Fitting a nanobody to an anti-sigma factor

A protein surface that sets charged side chains beside exposed hydrophobic ones poses an awkward problem. A binder has to cover the greasy patch without stranding the nearby charges, which give up water reluctantly unless offered another partner. The target here, an anti-sigma factor from Actinomycetota, presented such a site, built mostly from helices. All structures and binding effects below came from computational prediction, not from experiments.

The target, possibly one domain of the full protein: MSEPVTLRFPAHASNVALARTTAATLAARLDFTIDQVEDARLAIDEAVSHLITGGDELITCSFTLSDTELRMVVTSTAEHAALPDPEGFGWIVMRALVDDVRAEDIDGLVTLTLLMRGLEPAGA

The starting nanobody: QLQLVESGGGLVQAGGSLRLSCTASGSRSEYGWFRQGPGKEREFVAYIDLIGGDTYYADSVKGRFTISRDNAKNTLYLQMNSLKSEDTAVYYCAADNRFGGGEDVWGKGTRVTVSS

Here is the predicted structure of the unmutated complex.
Amino acid sequence: MSEPVTLRFPAHASNVALARTTAATLAARLDFTIDQVEDARLAIDEAVSHLITGGDELITCSFTLSDTELRMVVTSTAEHAALPDPEGFGWIVMRALVDDVRAEDIDGLVTLTLLMRGLEPAGA
Amino acid sequence: QLQLVESGGGLVQAGGSLRLSCTASGSRSEYGWFRQGPGKEREFVAYIDLIGGDTYYADSVKGRFTISRDNAKNTLYLQMNSLKSEDTAVYYCAADNRFGGGEDVWGKGTRVTVSS
């Protein structure tokens, strides 16, 4: 397992592009298809956008590459952020774009975990 | 208060085409089409980011459906070609602001029935 690539930035809308570009670059390193690279971009965008506050809170995005798997973990220092609504726009989009998505609230801090797997090689 | 009104649903033969419209009373930064088939959960169909112009589609509709917009009319479209019976559903338009500004907004839906 490689070391994660980590971004840490203020929870401002202007910083979402950093996460998008990083996700796309790392997905491309795993030889994801063009569609999967675009899916990773939109999924991380939705996850980070959920945690934007416009205040002094910090968002941390951790990207882990393992074989054909991209794991993206997004968390914030904001207390009492709401968990995503499972019937809401953003959650439905994330669920459609990635292989697994999980949201956890530990002592008022929300963490979103997104997992994408590349296509299995022929003859696995 | 943003309101979304879908139209254009109806009965269509398999292999046929239909265009859905979603007229918005205001603006949001992203829009999507979703659908709910009989006995199924609501599922993603298509997405458009109005700022960047990026579009995304569910695998089941790629190559057959196209999302687009007419900025002058504040109207989003879903062009549906090569329709299949599996496309039978109530189709919903939804809108969101990515960065604050309240809840996502959903239309009441328009029914599409694809007959064989």

Residues are numbered sequentially along each chain, not by an antibody scheme. At the start, the binder's Phe34, Tyr47, Trp106 and several other residues gathered around target Phe89, while binder Phe99 lay against target Ala13, Val16, Ser49 and Ile52. Binder Asp54, Lys62 and Arg98 formed salt bridges with target Arg41, Asp35 and Asp45, respectively. Each mutant was made from and compared with the reference, meaning the best design so far, and its substitutions were kept only if it became the new reference.

The first mutant, Glu30Leu with Arg98Lys, was predicted to bind far worse. Binder Glu30 had rested on target Phe89 near Glu46, and binder Arg98 had paired with target Asp45. The mutant could not be placed reliably on the target, leaving no new contacts to explain the loss.

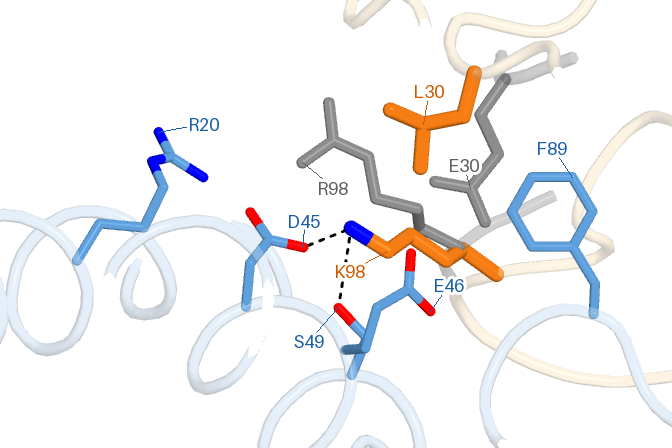
Arg98Lys and Glu30Leu, with old side chains in gray, new ones in orange, and target Arg20, Asp45, Glu46 and Phe89 in blue. The close-ups each come from a single predicted structure, whose polar contacts are dashed; a bond that most other predictions lack is treated as absent in the text.

With Tyr56Phe and Ala94Asp, computed binding went down sharply, and the binding geometry was again uncertain. Phenylalanine lacks the hydroxyl of binder Tyr56, which had hydrogen-bonded to target Arg41, and aspartate put a charge where binder Ala94 had touched target Phe89. Either could have been costly.

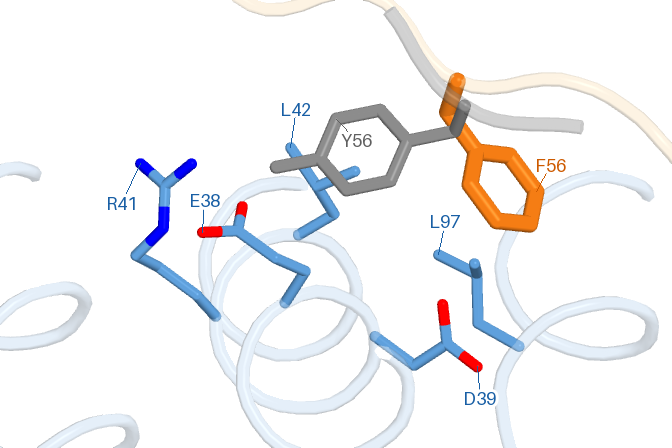
Tyr56Phe beside target Glu38, Arg41 and Leu42.

Gly52Glu with Arg98Lys was predicted to bind better and became the reference. Binder Gly52 had made no consistent contact, whereas glutamate formed a salt bridge with target Arg20. Lysine kept the bridge to target Asp45 without arginine's close approach to the positive Arg20. Better charge matching there probably outweighed the lost contact between binder Phe99 and target Val16, though neither substitution was tested alone.

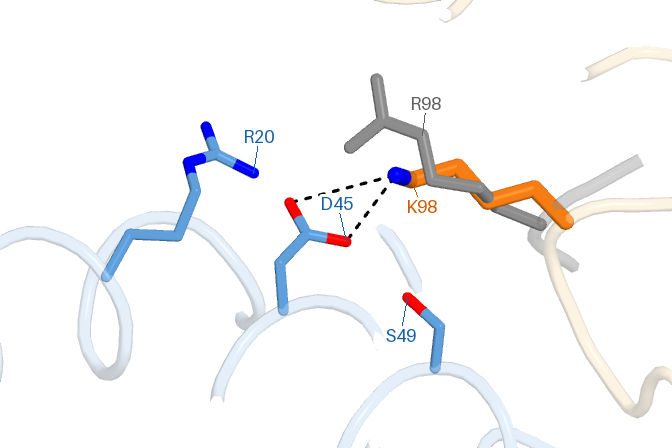
Arg98Lys among target Arg20, Asp45 and Ser49.

The pair Tyr31Trp and Ala95Trp was computed to be strongly unfavorable. Both positions only grazed target Phe89, before and after. Elsewhere, binder Glu30 left that ring, and binder Phe99 and Gly100 lost their contacts with target Ser49, suggesting that the bulky tryptophans displaced the binding loops.

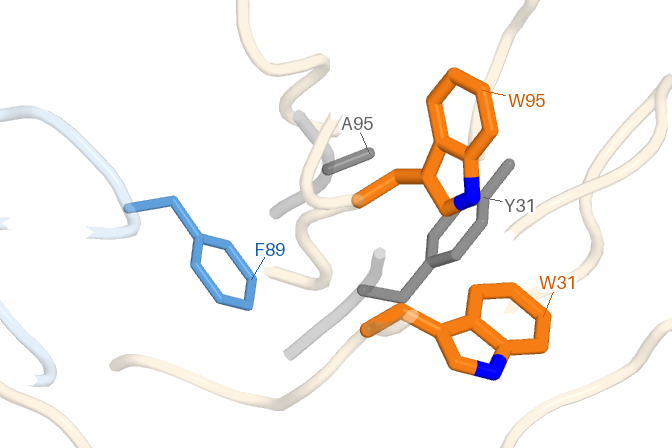
Tyr31Trp and Ala95Trp with target Phe89.

A mutant carrying Glu30Asp and Tyr56Leu was predicted to bind more weakly. The shorter aspartate lost target Phe89 but stayed near the like-charged Glu46. Leucine kept target Leu42 and reached Leu97, but gave up tyrosine's contact with Glu38 and hydrogen bond to Arg41. Binder Phe99 and Gly100 also let go of target Ser49, so several losses may have contributed.

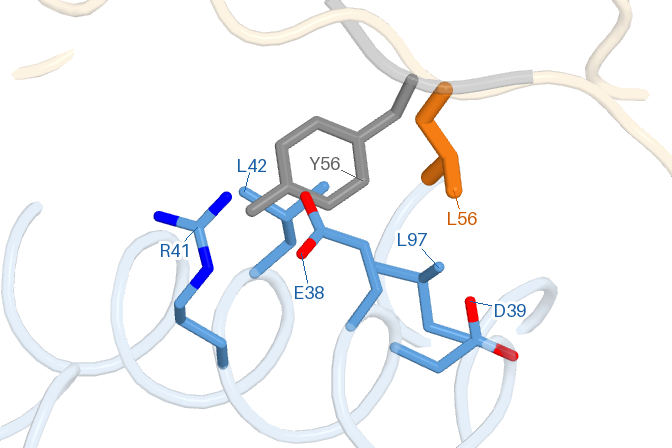
Tyr56Leu near target Glu38, Arg41, Leu42 and Leu97.

Glu30Leu with Asp96Tyr was predicted to be highly deleterious. Tyrosine lay against target Phe89 as aspartate had, while leucine hardly reached it. Binder Lys98 moved near the positive target Arg20, and the backbone hydrogen bond between binder Gly100 and target Ser49 disappeared. Removing acids near target Glu46 was apparently not enough in itself.

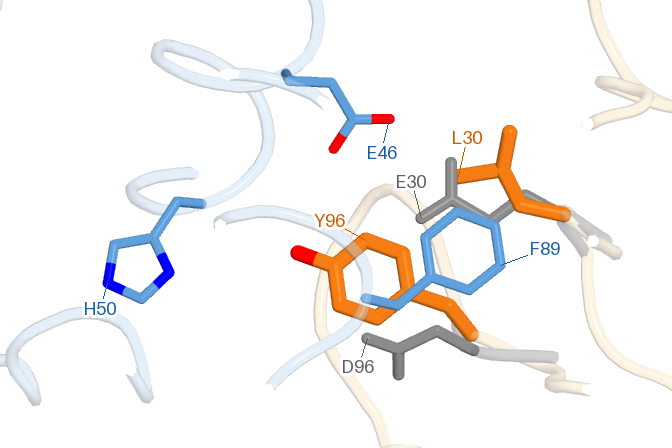
Asp96Tyr and Glu30Leu with target Glu46, His50 and Phe89.

Computed binding went up with Glu30Tyr and Asp54Glu, and both were carried forward. Tyrosine made no lasting target contact, but it removed a negative charge from beside target Glu46. Binder Glu54 preserved the salt bridge to target Arg41. Relief of repulsion at position 30 is a plausible but partial explanation, since binder Glu54 and Asp96 now sat near target Glu38 and Glu46, respectively, and binder Trp106 lost target Ile92.

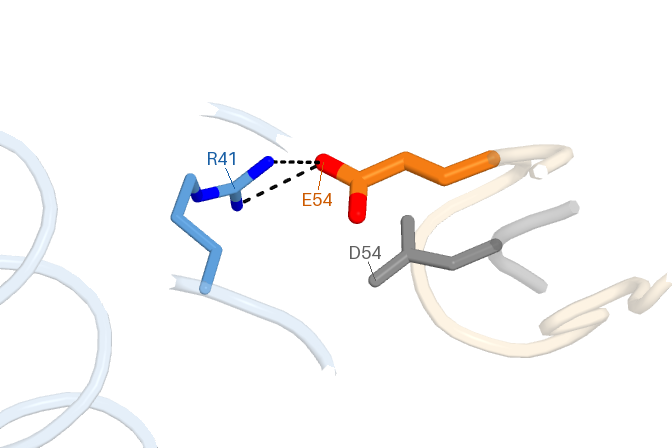
Asp54Glu and target Arg41.

Ala94Met with Ala95Ile was predicted to bind much more weakly. Methionine touched target Phe89 just as alanine had, and position 95 stayed at the margin. Binder Trp106, however, lost its contact with that ring, perhaps because the larger side chains crowded the space around it.

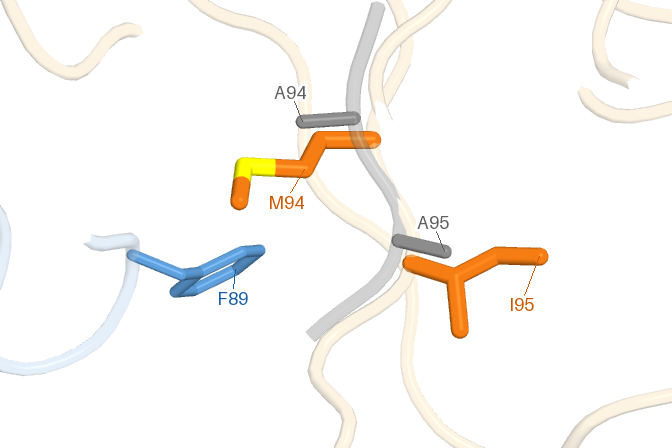
Ala94Met and Ala95Ile with target Phe89.

Combining Ala95Phe and Asp96Trp sent computed binding far down. Binder Asp96 had sat against target Phe89, with binder Ala95 only brushing it. Two large rings may have overfilled this region, but no dependable model of the complex emerged to show it.

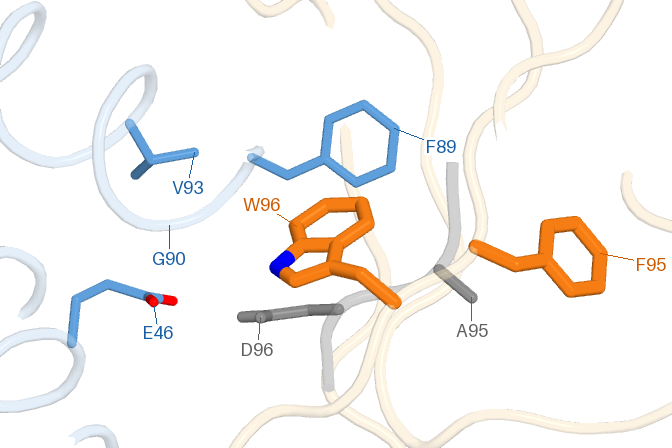
Asp96Trp and Ala95Phe with target Glu46, Phe89, Gly90 and Val93.

Glu54Gln with Phe99Val was predicted to be roughly neutral, so the reference stayed. Glutamine lost the salt bridge to target Arg41, and valine only skimmed target Ser49 and Ile52, where phenylalanine had nestled. New contacts may have compensated: binder Glu52 picked up target Arg41, and binder Gly100 gained a backbone hydrogen bond with target Ile52.

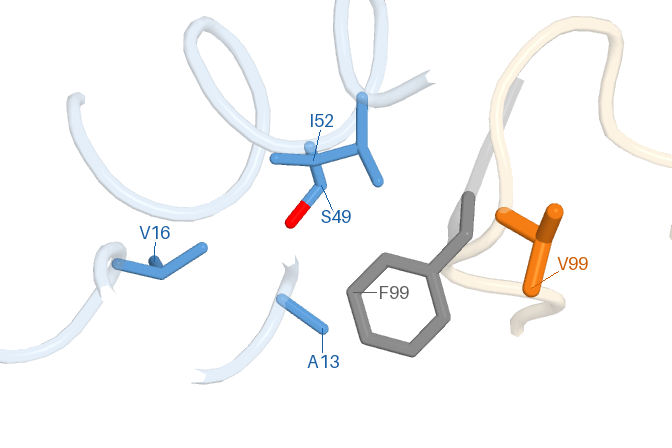
Phe99Val beside target Ala13, Val16, Ser49 and Ile52.

The single substitution Asp96His was predicted to be beneficial and joined the reference. Aspartate had held a negative charge near target Glu46. Histidine instead leaned on that glutamate and hydrogen-bonded to it, while still touching target Phe89. Binder Tyr47 gained its own hydrogen bond to target Glu46, and binder Glu54 no longer sat close to target Glu38. The gain belonged to this one substitution, most likely because it turned a repulsion into a polar partnership.

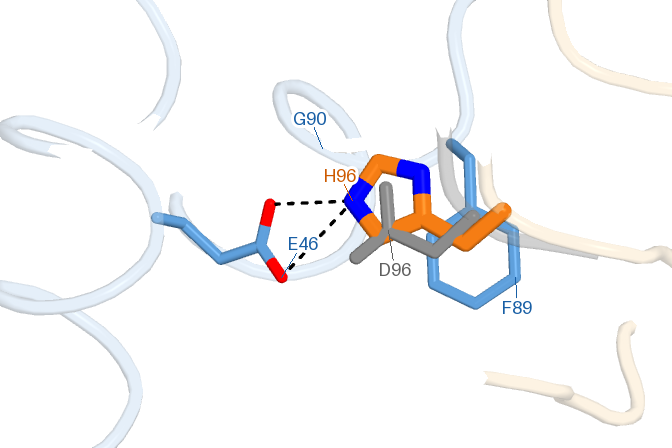
Asp96His with target Glu46, Phe89 and Gly90.

Tyr31Glu and Asp104Pro together were computed to be very unfavorable. Binder Tyr31 had been peripheral, but Asp104 had touched target Phe89 and hydrogen-bonded to its backbone. Proline's side chain cannot make that bond and also restricts loop shape. With no trustworthy placement of the mutant, these remained only possible causes.

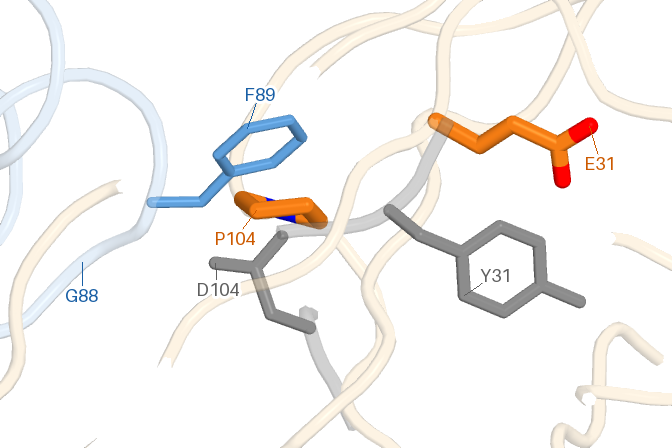
Asp104Pro and Tyr31Glu near target Gly88 and Phe89.

The Gly32Met and Phe99Thr mutant was predicted to bind much worse. Methionine reached target Phe89 and Ile92, where glycine had offered almost nothing, but seemingly displaced binder Phe34, which lost both along with target Val93. Threonine kept only a faint contact with target Ile52. New contacts from binder Arg42 to target Glu87 and from binder Tyr47 to target Val93 evidently did not make up the difference.

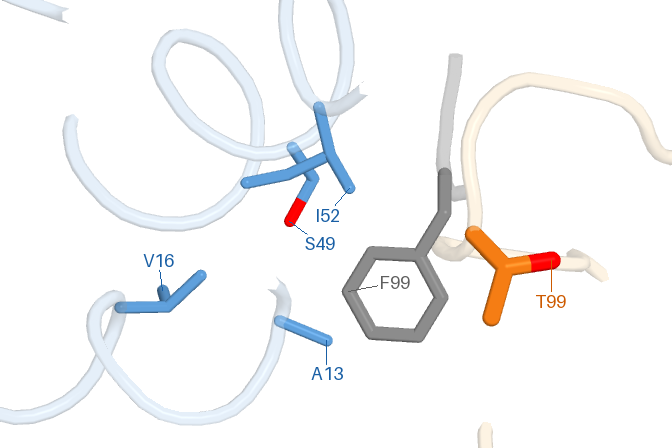
Phe99Thr among target Ala13, Val16, Ser49 and Ile52.

For Tyr31Gly with Asp104Arg, computed binding fell steeply. Arginine replaced the small hydrogen-bond acceptor at the backbone of target Phe89 with a long, positive donor, and glycine may have loosened the binder around position 31. The predicted complex was too uncertain to distinguish these explanations.

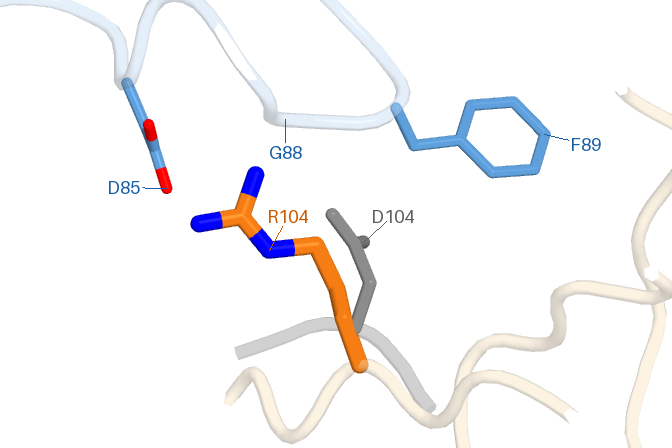
Asp104Arg, with the mutant laid onto the reference's pose, near target Asp85, Gly88 and Phe89.

His96Phe with Phe99Tyr was predicted to be strongly deleterious. Phenylalanine could not reproduce histidine's hydrogen bond to target Glu46, and tyrosine added a hydroxyl to the ring that had fitted against target Ala13, Ser49 and Ile52. No reliable binding arrangement was found, so neither could be singled out.

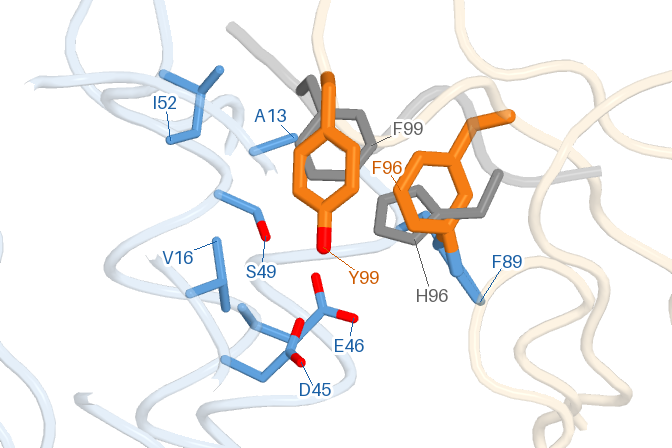
Phe99Tyr and His96Phe with target Ala13, Glu46, Ser49, Ile52 and Phe89.

Tyr47Met and His96Val gave a mutant predicted to bind far more weakly. Both new side chains touched target Phe89, and methionine also met target Leu42 and Val93, but both original hydrogen bonds to target Glu46 were gone. Binder Tyr30 stepped in to bond with that glutamate, while binder Tyr56, Gly100 and Asp104 lost contacts. Hydrophobic contact appeared to be a poor replacement for the polar arrangement.

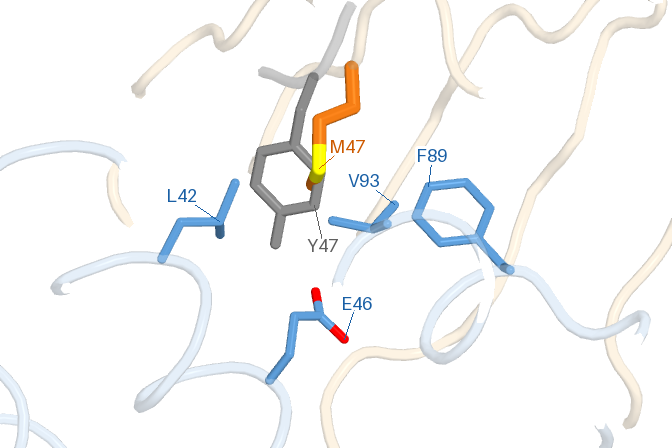
Tyr47Met beside target Leu42, Glu46, Phe89 and Val93.

His96Met with Phe99Trp was computed to be highly unfavorable. Tryptophan retained phenylalanine's partners, target Ala13, Ser49 and Ile52, but neighboring binder Gly100 lost its backbone bond to target Ser49. Methionine kept target Phe89 and abandoned Glu46, which again suggested a need for polarity at binder position 96.

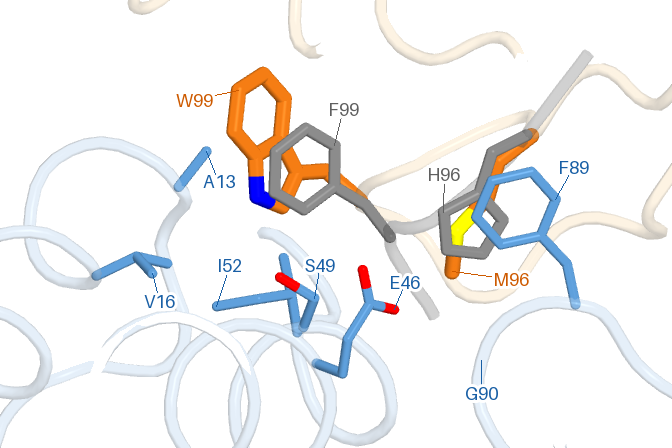
Phe99Trp and His96Met with target Ala13, Glu46, Ser49, Ile52 and Phe89.

On its own, His96Tyr was predicted to bind worse. Tyrosine kept the hydrogen bond to target Glu46 and the contact with Phe89, and also reached target Gly90, while binder Lys98 gained a salt bridge to target Glu46. These contacts did not explain the decline, though the larger ring may have fitted less comfortably.

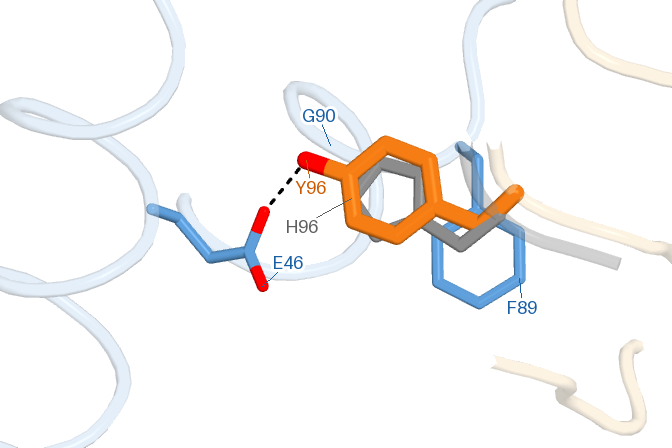
His96Tyr near target Glu46, Phe89 and Gly90.

With His96Met and Phe99Ile, computed binding dropped a long way. Methionine again touched target Phe89 without engaging Glu46, and isoleucine reduced phenylalanine's contacts to a glancing one with target Ala13. Binder Tyr56 also lost its hydrogen bond to target Arg41. Together these losses probably outweighed a new salt bridge from binder Lys98 to target Glu46.

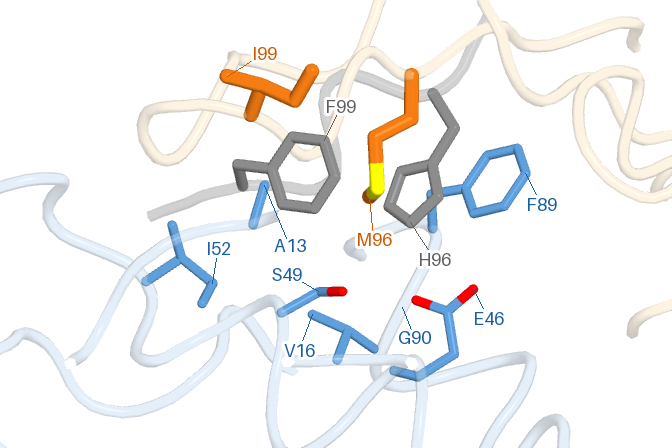
His96Met and Phe99Ile with target Ala13, Glu46, Ser49, Ile52 and Phe89.

The best design overall was therefore the reference established by Asp96His, which also carried Glu30Tyr, Gly52Glu, Asp54Glu and Arg98Lys. It was predicted to bind far better than the starting nanobody, and its interface was modelled with confidence.

Its sequence: QLQLVESGGGLVQAGGSLRLSCTASGSRSYYGWFRQGPGKEREFVAYIDLIEGETYYADSVKGRFTISRDNAKNTLYLQMNSLKSEDTAVYYCAAHNKFGGGEDVWGKGTRVTVSS

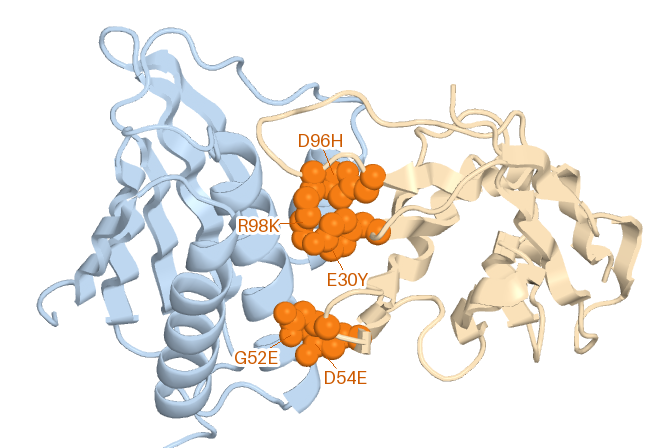
The final complex, with the target in pale blue, the binder in pale orange and the side chains that differ from the start as orange spheres.

The predictions favored a binder that enclosed the target's hydrophobic patch without crowding it. Binder Phe34, Phe44, Tyr47 and Trp106 covered the surface formed by target Phe89, Ile92, Val93 and Ala96, with binder Asp104 holding the backbone of target Phe89. Mutants that enlarged binder Gly32, Ala94 or Ala95, or replaced Tyr31 or Asp104, were all predicted to bind much worse, although each carried two substitutions. At binder position 99, phenylalanine suited the patch at target Ala13, Ser49 and Ile52. No mutant replacing it did better, though one with valine held level.

Around that core, the predictions favored matched charges and hydrogen bonds: binder glutamates at 52 and 54 for target Arg20 and Arg41, lysines at 62 and 98 for target Asp35 and Asp45, and tyrosine at 56 for target Glu38, Arg41 and Leu42. The clearest lesson concerned target Glu46. It was best served by keeping acids out of binder positions 30 and 96 and offering hydrogen bonds from binder Tyr47 and His96, with the compact, polar histidine preferred over tyrosine and, in paired substitutions, over purely hydrophobic side chains.